Side-chain swaps in a nanobody against a DUF167 domain-containing protein

The most distinctive residue of the site was the methionine that began the target chain, around which the starting nanobody gathered side chains from both CDR1 and CDR3. The target was a DUF167 domain-containing protein from bacterial candidate phyla. All structures and outcomes described here were model predictions, untested by experiment.

Target sequence: MNISVLVKANAKRDEVKLENEVYHVFTKSPSKDGKANISVIYLLSQFLNIPQGSIKIKLGFKSRKKVVEISE

Starting nanobody: EVQLQASGGGFVQPGGSLRLSCAASGYLSRFGIMGWFRQAPGKEREFVSAIKRRDGSTTYYADSVKGRFTISRDNSKNTVYLQMNSLRAEDTATYYCAPAVKDGGRILPVTSNYWGQGTQVTVSS

Predicted complex (target, then binder):
């Protein structure tokens, strides 16, 4: 399944909120060198209560707007 | 293929009981919360009940069903159940199961796009 994600890097705290079918992911991590992407996968895994291995960024690797796939 | 299968609906008189089942397979069985939602014709989908799969004890209910409905699970079968007692005409709807998340005081489906077929519950004289 695919979910829409909007990332805020360099946030004051790590947090996930679901608003209007978009997952707003706030991460303390900077957007540099894929650090925010690693944090996004971790935070989503905690919010959804699923393994990190089930979560992959499908689109928007360098964008704050992402499509994230949840699968096997 | 990955599936959500809701079953156990039917036609029942007011005051009657039904038991719904929801089987999840594949990666859908890995979500930590499974929820029941319902939609009557011309109305928006609404939350009914949810259960955390892994801790086994945490359940959630909409106020309109509290005390009448009981959610439970059998993790060995990757199945969630909804026991519906004291059914009323306003409980008439298509019932759907879906993986869910808790966002503050709300229980929401993970996505609106993966609802499955649902099961019809009709409560009428």
């Amino acid at each position: 399944m695919n979910i829409s994600v909007l990332v805020k890097a360099n946030a004051k705290r790590d947090e996930v909120k679901l608003e209007n079918e978009v997952y707003h992911v706030f991460t303390k991590s900077p957007s540099k060198d894929g650090k925010a992407n690693i944090s996004v996968i971790y935070l989503l895994s905690q919010f959804l209560n699923i393994p990190q291995g089930s979560i992959k960024i499908k689109l928007g690797f360098k964008s704050r707007k992402k499509v994230v796939e949840i699968s096997e | 293929e990955v599936q959500l299968q809701a079953s156990g609906g039917g036609f029942v008189q007011p005051g009657g009981s039904l038991r719904l089942s929801c089987a999840a397979s594949g990666y859908l069985s890995r979500f930590g919360i499974m929820g029941w939602f319902r939609q009557a014709p011309g109305k928006e989908r609404e939350f009914v009940s949810a259960i955390k799969r892994r801790d086994g004890s945490t359940t959630y209910y909409a106020d309109s069903v509290k005390g009448r409905f009981t959610i439970s699970r059998d993790n060995s079968k990757n199945t969630v159940y909804l026991q519906m007692n004291s059914l009323r005409a306003e409980d008439t709807a298509t019932y759907y199961c879906a993986p869910a998340v808790k966002d503050g005081g709300r229980i929401l489906p993970v996505t609106s796009n993966y609802w499955g077929q649902g099961t019809q519950v009709t409560v009428s004289s």

Numbering ran sequentially along each chain, without an antibody scheme. In CDR1, binder Tyr27 and Phe31 lay against target Met1 and Ile70, while binder Arg30 reached target Ser54 and Glu72. CDR3 stretched from target Met1 across Glu21, Tyr23, Phe47 and Leu48 to Leu18. Each candidate carried swaps in the binder and was compared with the incumbent, the best design up to that point.

The first candidate had aspartate in place of Gly32 and arginine in place of Tyr114, and it was predicted to bind worse. Binder Asp32 and Arg54 gained hydrogen bonds to target Asn49, but the new arginine gave up the tyrosine's packing against target Met1. That loss may have outweighed the gains, although the swaps were not separated.

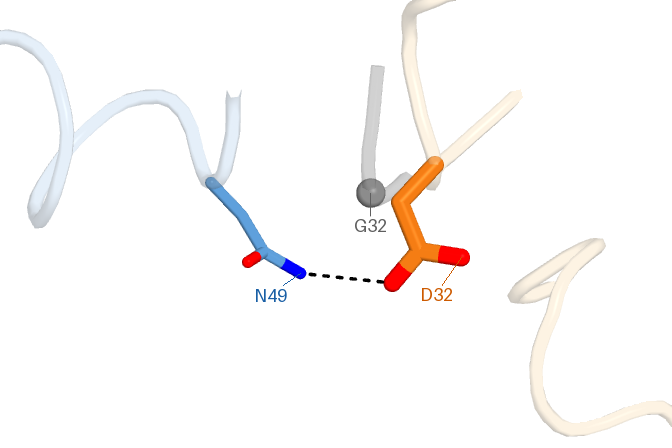
Aspartate in place of binder Gly32 beside target Asn49, with the old side chain gray, the new one orange and target residues blue. Throughout, dashed lines are the polar contacts of just the one model drawn; the text counts only contacts that most of the models share.

With asparagine in place of Thr111, the modelled interaction got stronger. Asparagine kept the threonine's contact with target Met1 and added a hydrogen bond to the backbone of target Asn2, a natural pairing for a side-chain amide beside a strand. Elsewhere, binder Arg54 gained a hydrogen bond to target Asn49. This candidate became the incumbent.

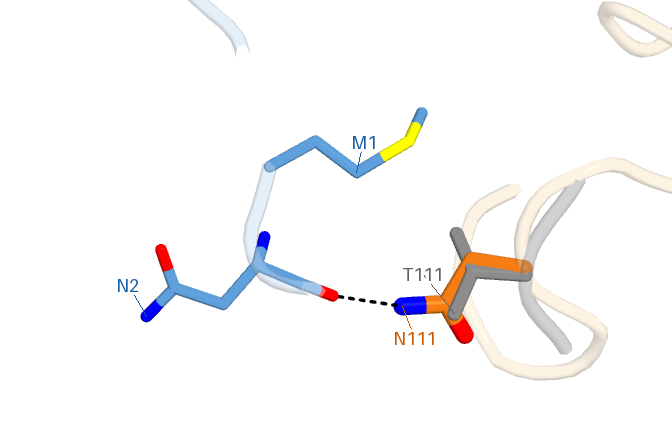
Asparagine in place of binder Thr111, with target Met1 and Asn2.

Tryptophan in place of Arg106 underperformed in silico. The arginine had donated a hydrogen bond to the backbone of target Leu18, whereas tryptophan found no lasting partner. A rigid indole probably could not reach the backbone as the long, flexible arginine had.

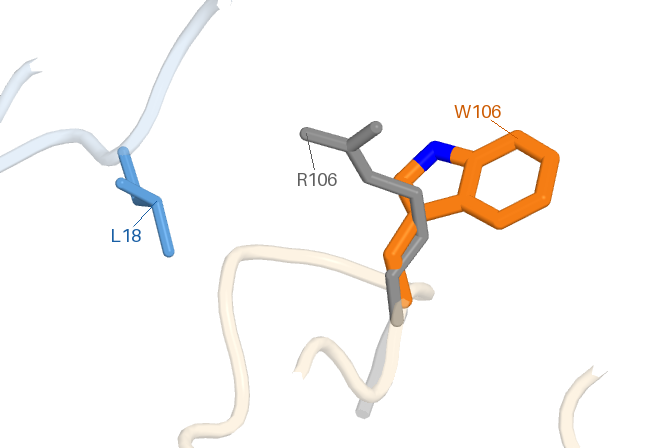
Tryptophan in place of binder Arg106, with target Leu18.

Methionine in place of Gly32 weakened the modelled interaction. Glycine had formed a main-chain hydrogen bond with the backbone of target Asn49. Methionine rested against that residue instead, and binder Arg54 lost its hydrogen bond to it. The added bulk seemed to obstruct a close polar approach.

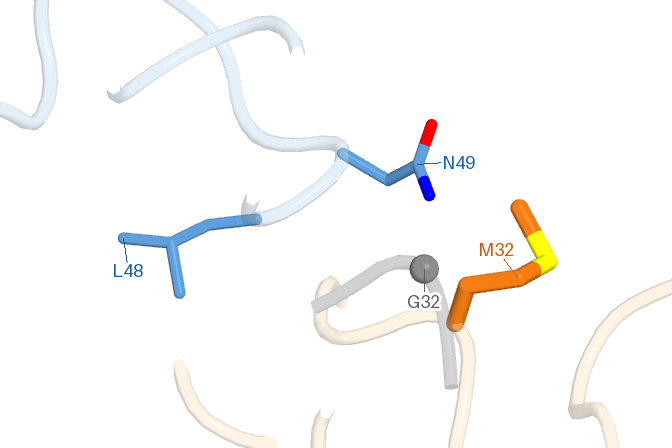
Methionine in place of binder Gly32, with target Leu48 and Asn49.

A candidate with arginine in place of Tyr27 and aspartate in place of Asn111 was predicted to bind far worse. Binder Arg27 still touched target Met1 but lost the hydrogen bond to its backbone and the packing against target Ile70, Ser71 and Glu72. Binder Asp111 lost the bond to target Asn2 and brought a negative charge near target Glu21. The salt bridge from binder Arg30 to target Glu72 also disappeared. Lost packing and charge repulsion were both plausible causes.

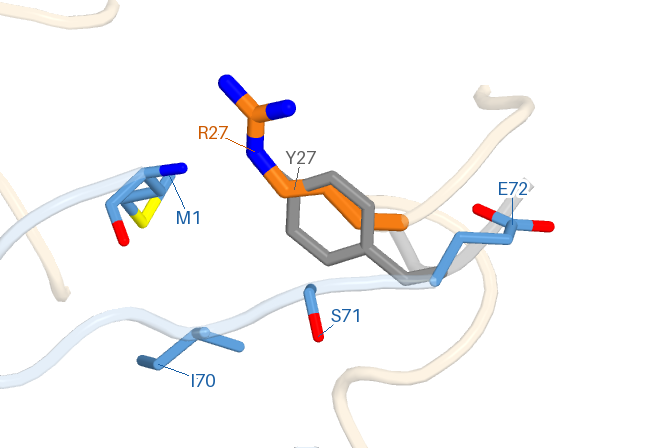
Arginine in place of binder Tyr27, with target Met1, Ile70, Ser71 and Glu72.

Lysine in place of Arg30 left predicted binding about the same. Arginine had made a hydrogen bond to target Ser54 and a salt bridge with target Glu72, while lysine only grazed that area. Those particular bonds apparently mattered little, at least while a positive charge remained. The incumbent kept its arginine.

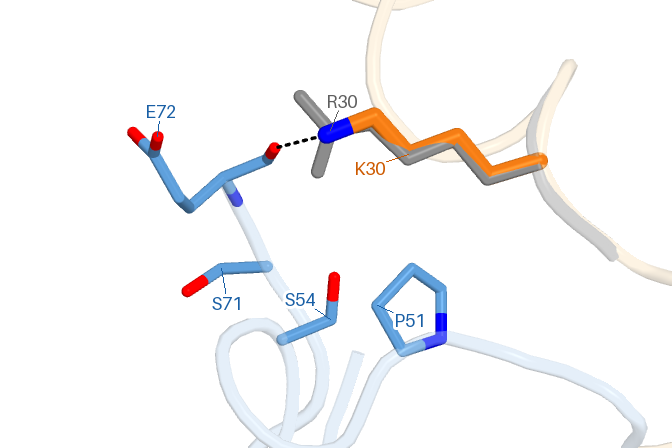
Lysine in place of binder Arg30, with target Pro51, Ser54, Ser71 and Glu72.

The modelled interaction got weaker with glycine in place of Tyr27. The tyrosine had spanned both ends of the target chain, from Met1 to Ile70, Ser71 and Glu72, and glycine held on to none of them. Binder Phe31 also lost contact with target Ile50, and binder Arg30 lost its salt bridge, suggesting that the tyrosine helped position the rest of CDR1.

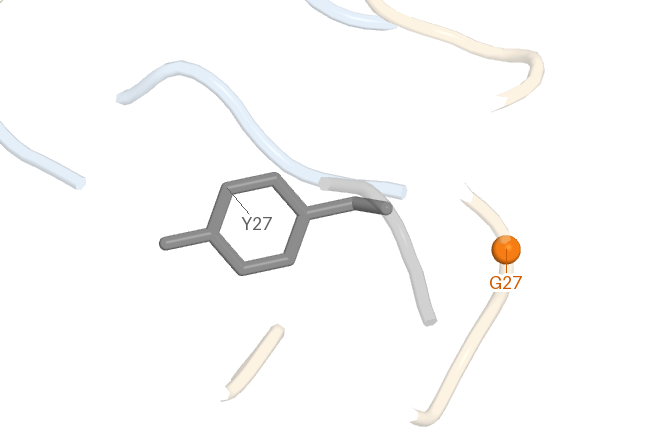
Glycine in place of binder Tyr27, with the old binder superimposed on the new pose.

Phenylalanine in place of Tyr114 was predicted to bind worse. Either ring lay against target Met1, and the contact that disappeared was elsewhere, between binder Arg54 and target Asn49. The tyrosine hydroxyl therefore seemed useful, although the local contacts did not show why.

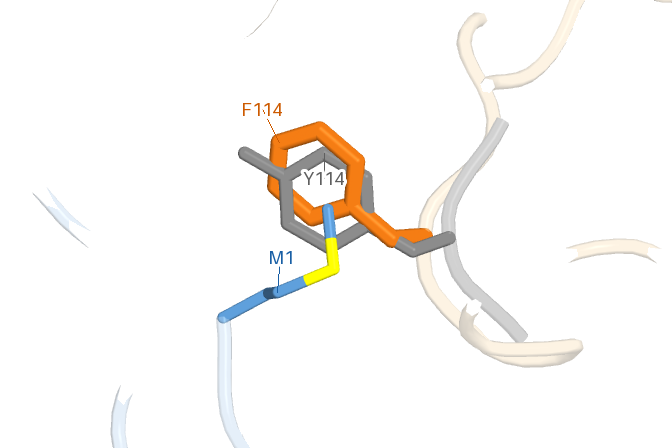
Phenylalanine in place of binder Tyr114, with target Met1.

Serine in place of Asn111 performed on a par with the incumbent in silico and was not adopted. It stayed against target Met1 without bonding to target Asn2. Meanwhile binder Phe31 gained contact with target Leu48, and binder Gly32 lost its backbone bond to target Asn49. The bond to target Asn2 was thus unlikely to be the whole reason asparagine had beaten threonine. Shedding threonine's branch next to the backbone may also have helped.

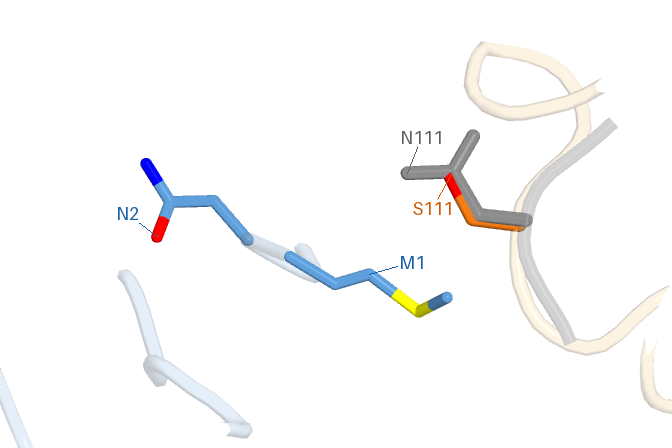
Serine in place of binder Asn111, with target Met1 and Asn2.

With phenylalanine in place of Asn111, the modelled interaction got much weaker. The ring packed against target Met1, Ile3 and Ile70 but could not keep the hydrogen bond to target Asn2. Binder Phe31 lost its own hold on target Met1 and Ile70, and binder Arg30 let go of target Ser54. The new ring apparently competed for a surface that CDR1 already covered.

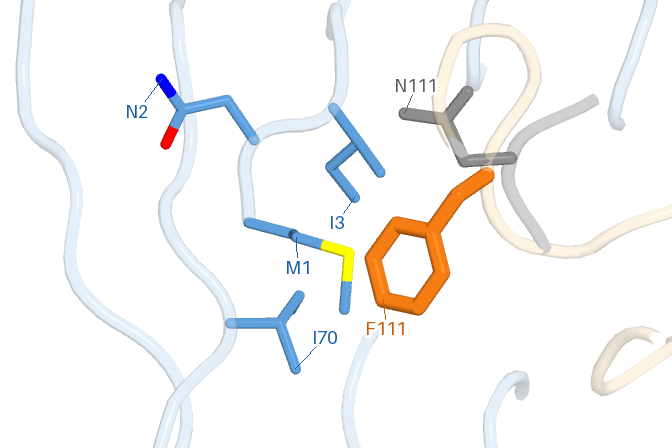
Phenylalanine in place of binder Asn111, with target Met1, Asn2, Ile3 and Ile70.

A candidate carrying serine in place of Tyr114 underperformed in silico. Serine hardly reached target Met1, where the tyrosine had rested. Aromatic rings pair well with methionine's polarizable side chain, and a hydroxyl on a short stalk seemed a poor substitute.

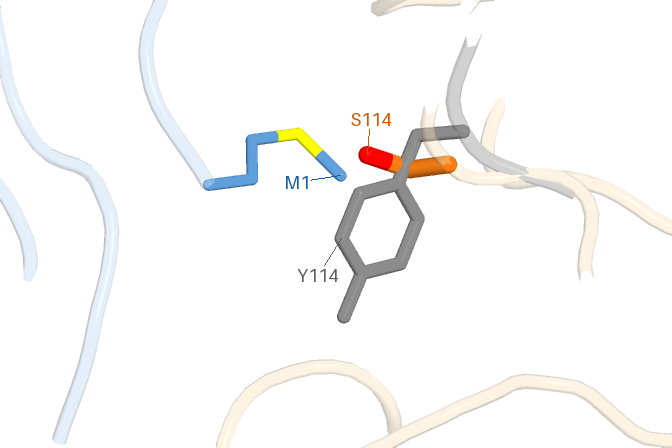
Serine in place of binder Tyr114, with target Met1.

Phenylalanine in place of Tyr27 was predicted to bind worse. It preserved the packing against target Met1, Ile70, Ser71 and Glu72, but the hydroxyl's hydrogen bond to the backbone of target Met1 was gone, as was the bond from the binder backbone to target Glu72. The position appeared to need polar anchoring as well as a ring.

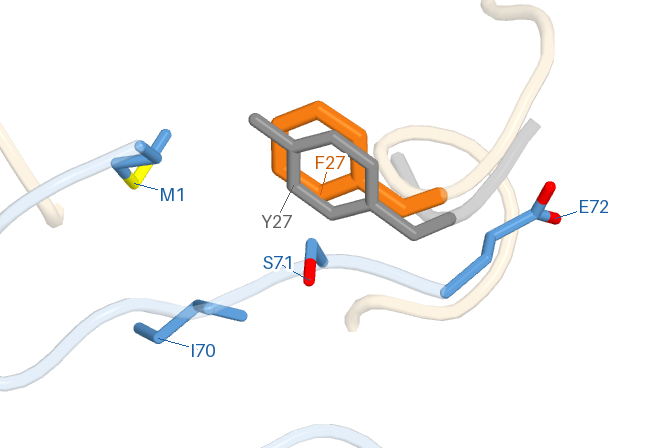
Phenylalanine in place of binder Tyr27, with target Met1, Ile70, Ser71 and Glu72.

Aspartate in place of Arg54, together with glutamate in place of Gly56, outperformed the incumbent in silico. Arginine had bonded to both the side chain and backbone of target Asn49, and aspartate kept only the side-chain bond. Binder Glu56, like the glycine before it, had no persistent contact with the target, while binder Gly32 gained a main-chain hydrogen bond with target Leu48. The loops may have settled more favorably, but neither swap could be credited alone. Both were carried forward.

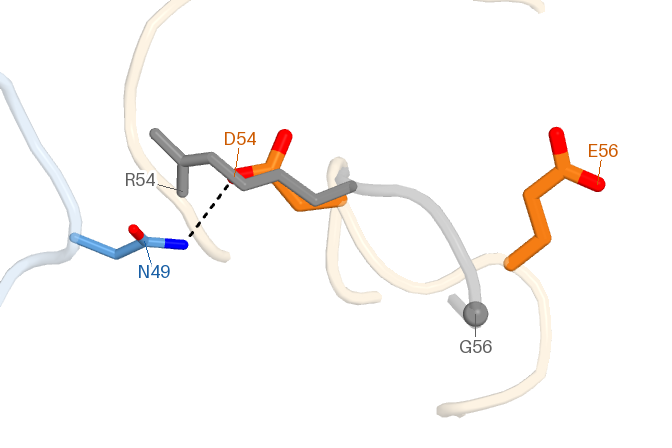
Aspartate in place of binder Arg54 and glutamate in place of binder Gly56, with target Asn49.

Glycine in place of Tyr27, tried on this new incumbent, again weakened the modelled interaction. Only a glancing contact with target Glu72 remained of the tyrosine's packing and hydrogen bonds. Binder Phe31 came away from target Ile50, and binder Gly32 lost its new bond to target Leu48. The altered CDR2 had not made the tyrosine dispensable.

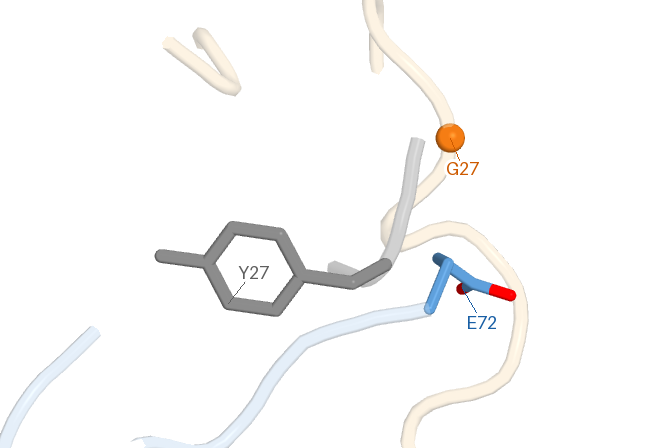
Glycine in place of binder Tyr27 near target Glu72, with the old binder superimposed on the new pose.

With valine in place of Tyr114, the nanobody was predicted to bind worse. Valine still touched target Met1, but binder Asn111 no longer did. Hydrophobic contact alone seemed insufficient here, in keeping with the phenylalanine result at this position.

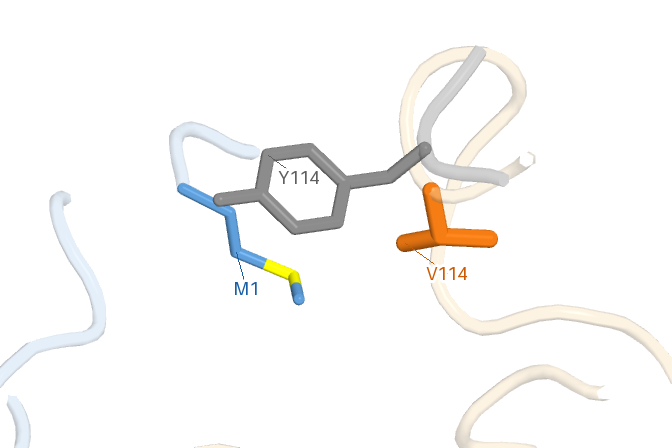
Valine in place of binder Tyr114, with target Met1.

Methionine in place of Leu28, combined with arginine in place of Tyr114, underperformed by a wide margin in silico. At binder position 28, the old and new side chains both merely brushed target Met1. Binder Arg114 lost the tyrosine's contact with that residue, and binder Asn111 came off it too. The contacts and the earlier single swaps made the arginine the likelier cause, though the methionine could have contributed.

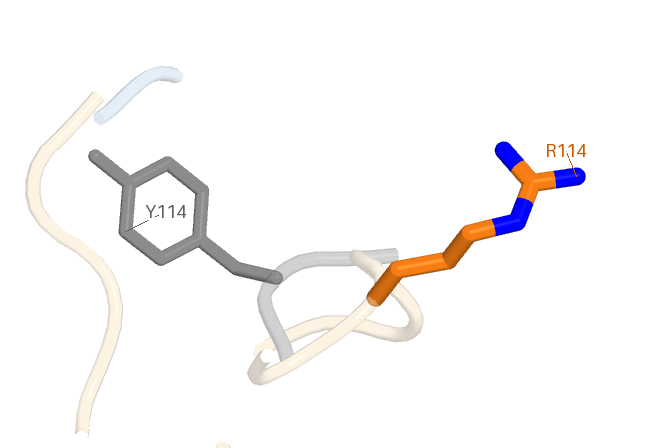
Arginine in place of binder Tyr114, with the old binder superimposed on the new pose.

Threonine in place of Asp103 strengthened the modelled interaction. In the incumbent, aspartate had simply rested against target Leu18. Threonine kept that contact and hydrogen-bonded to the leucine's backbone, while binder Arg106 lost its own bond there. A neutral side chain with a hydroxyl and a methyl group plausibly suited this partly hydrophobic spot. It also removed a negative charge that had sat near target Glu19 in the starting design. This candidate became the incumbent.

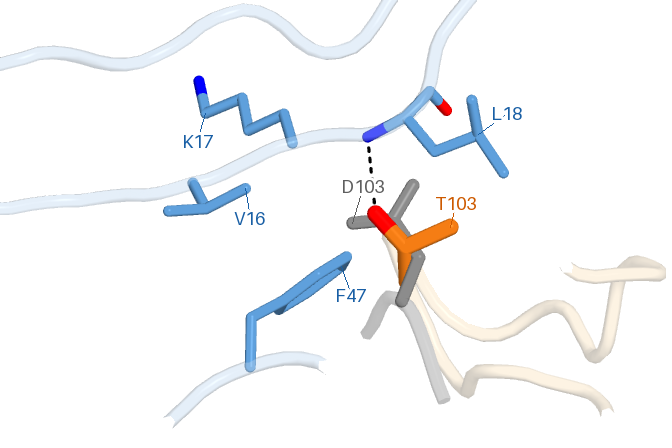
Threonine in place of binder Asp103, with target Val16, Lys17, Leu18 and Phe47.

Isoleucine in place of Thr103 was predicted to bind far worse. The complex could not be modelled reliably, so there were no new contacts to interpret. Isoleucine shares threonine's branching but is larger and lacks the hydroxyl for bonding to the backbone of target Leu18, and either difference might have mattered.

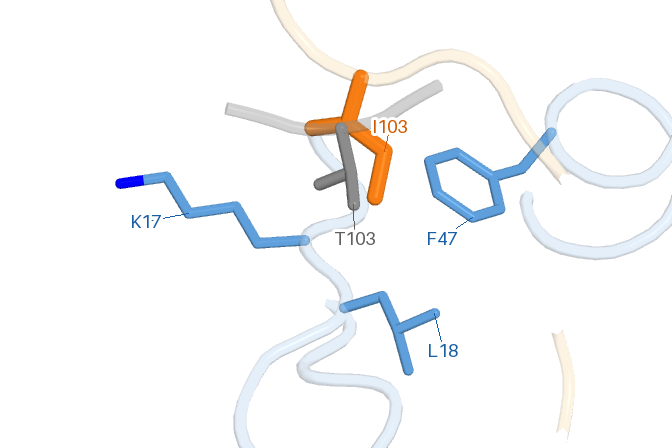
Isoleucine in place of binder Thr103, with target Lys17, Leu18 and Phe47.

Glutamate in place of Asp54 left the modelled interaction essentially unchanged. The longer side chain only skimmed target Asn49, where aspartate had made a hydrogen bond, and binder Arg30 lost its bond to target Ser54. Neither bond appeared essential, and the incumbent kept its aspartate.

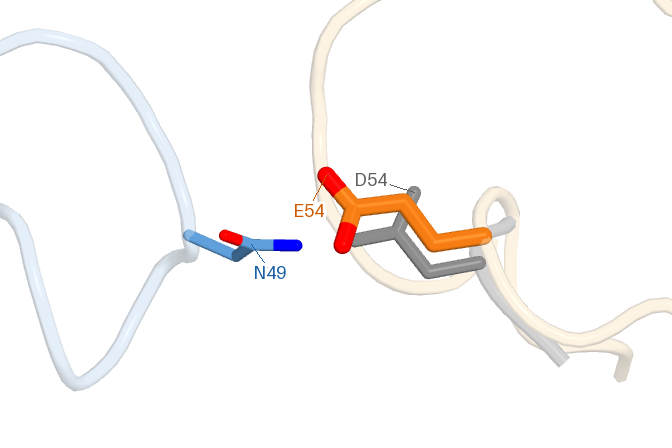
Glutamate in place of binder Asp54, with target Asn49.

The best design overall carried aspartate in place of Arg54, glutamate in place of Gly56, threonine in place of Asp103 and asparagine in place of Thr111. It was predicted to bind far better than the starting nanobody, and its interface was modelled with confidence.

Final nanobody: EVQLQASGGGFVQPGGSLRLSCAASGYLSRFGIMGWFRQAPGKEREFVSAIKRDDESTTYYADSVKGRFTISRDNSKNTVYLQMNSLRAEDTATYYCAPAVKTGGRILPVNSNYWGQGTQVTVSS

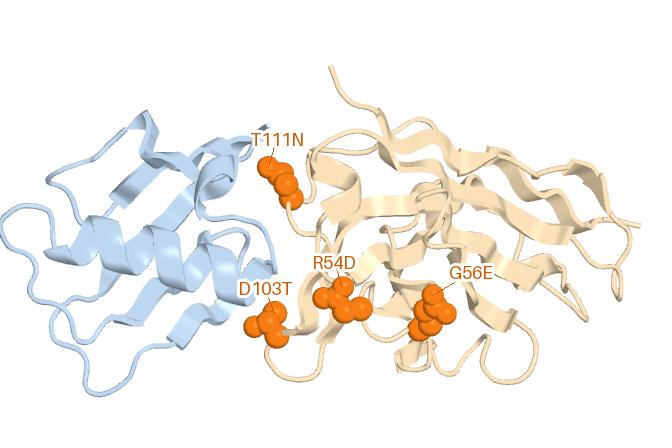
The whole final complex, with the target pale blue, the binder pale orange and the side chains that differ from the start as orange spheres.

The predictions favored a binder that surrounded target Met1 with aromatic side chains. Binder Tyr27 supplied both a ring across the ends of the target chain and a hydroxyl for its backbone, and binder Tyr114 outperformed every replacement in silico, including phenylalanine. Binder Phe31 covered target Met1, Leu48, Ile50 and Ile70, while binder Val101, Leu108 and Val110 extended the hydrophobic contact over target Phe47, Leu18 and Leu48. That phenylalanine and those aliphatic residues were never varied, so their importance rested on contacts alone.

Around this core, the predictions favored compact polar side chains: asparagine or serine at binder position 111, and threonine at binder position 103, within reach of the backbone of target Leu18. Glycine was preferred at binder position 32, where the two backbones met. Acidic residues at binder positions 54 and 56 were favored as a pair, with aspartate or glutamate serving at 54, and binder position 30 accepted either arginine or lysine.

The predictions argued against replacing binder Tyr27 or Tyr114, and against methionine at binder position 32, isoleucine at 103, tryptophan at 106 and phenylalanine at 111. More tentatively, they disfavored a negative charge at binder position 111, beside target Glu21. Wherever a larger hydrophobic side chain replaced glycine or a polar residue bonded to the target backbone, the modelled interaction got weaker.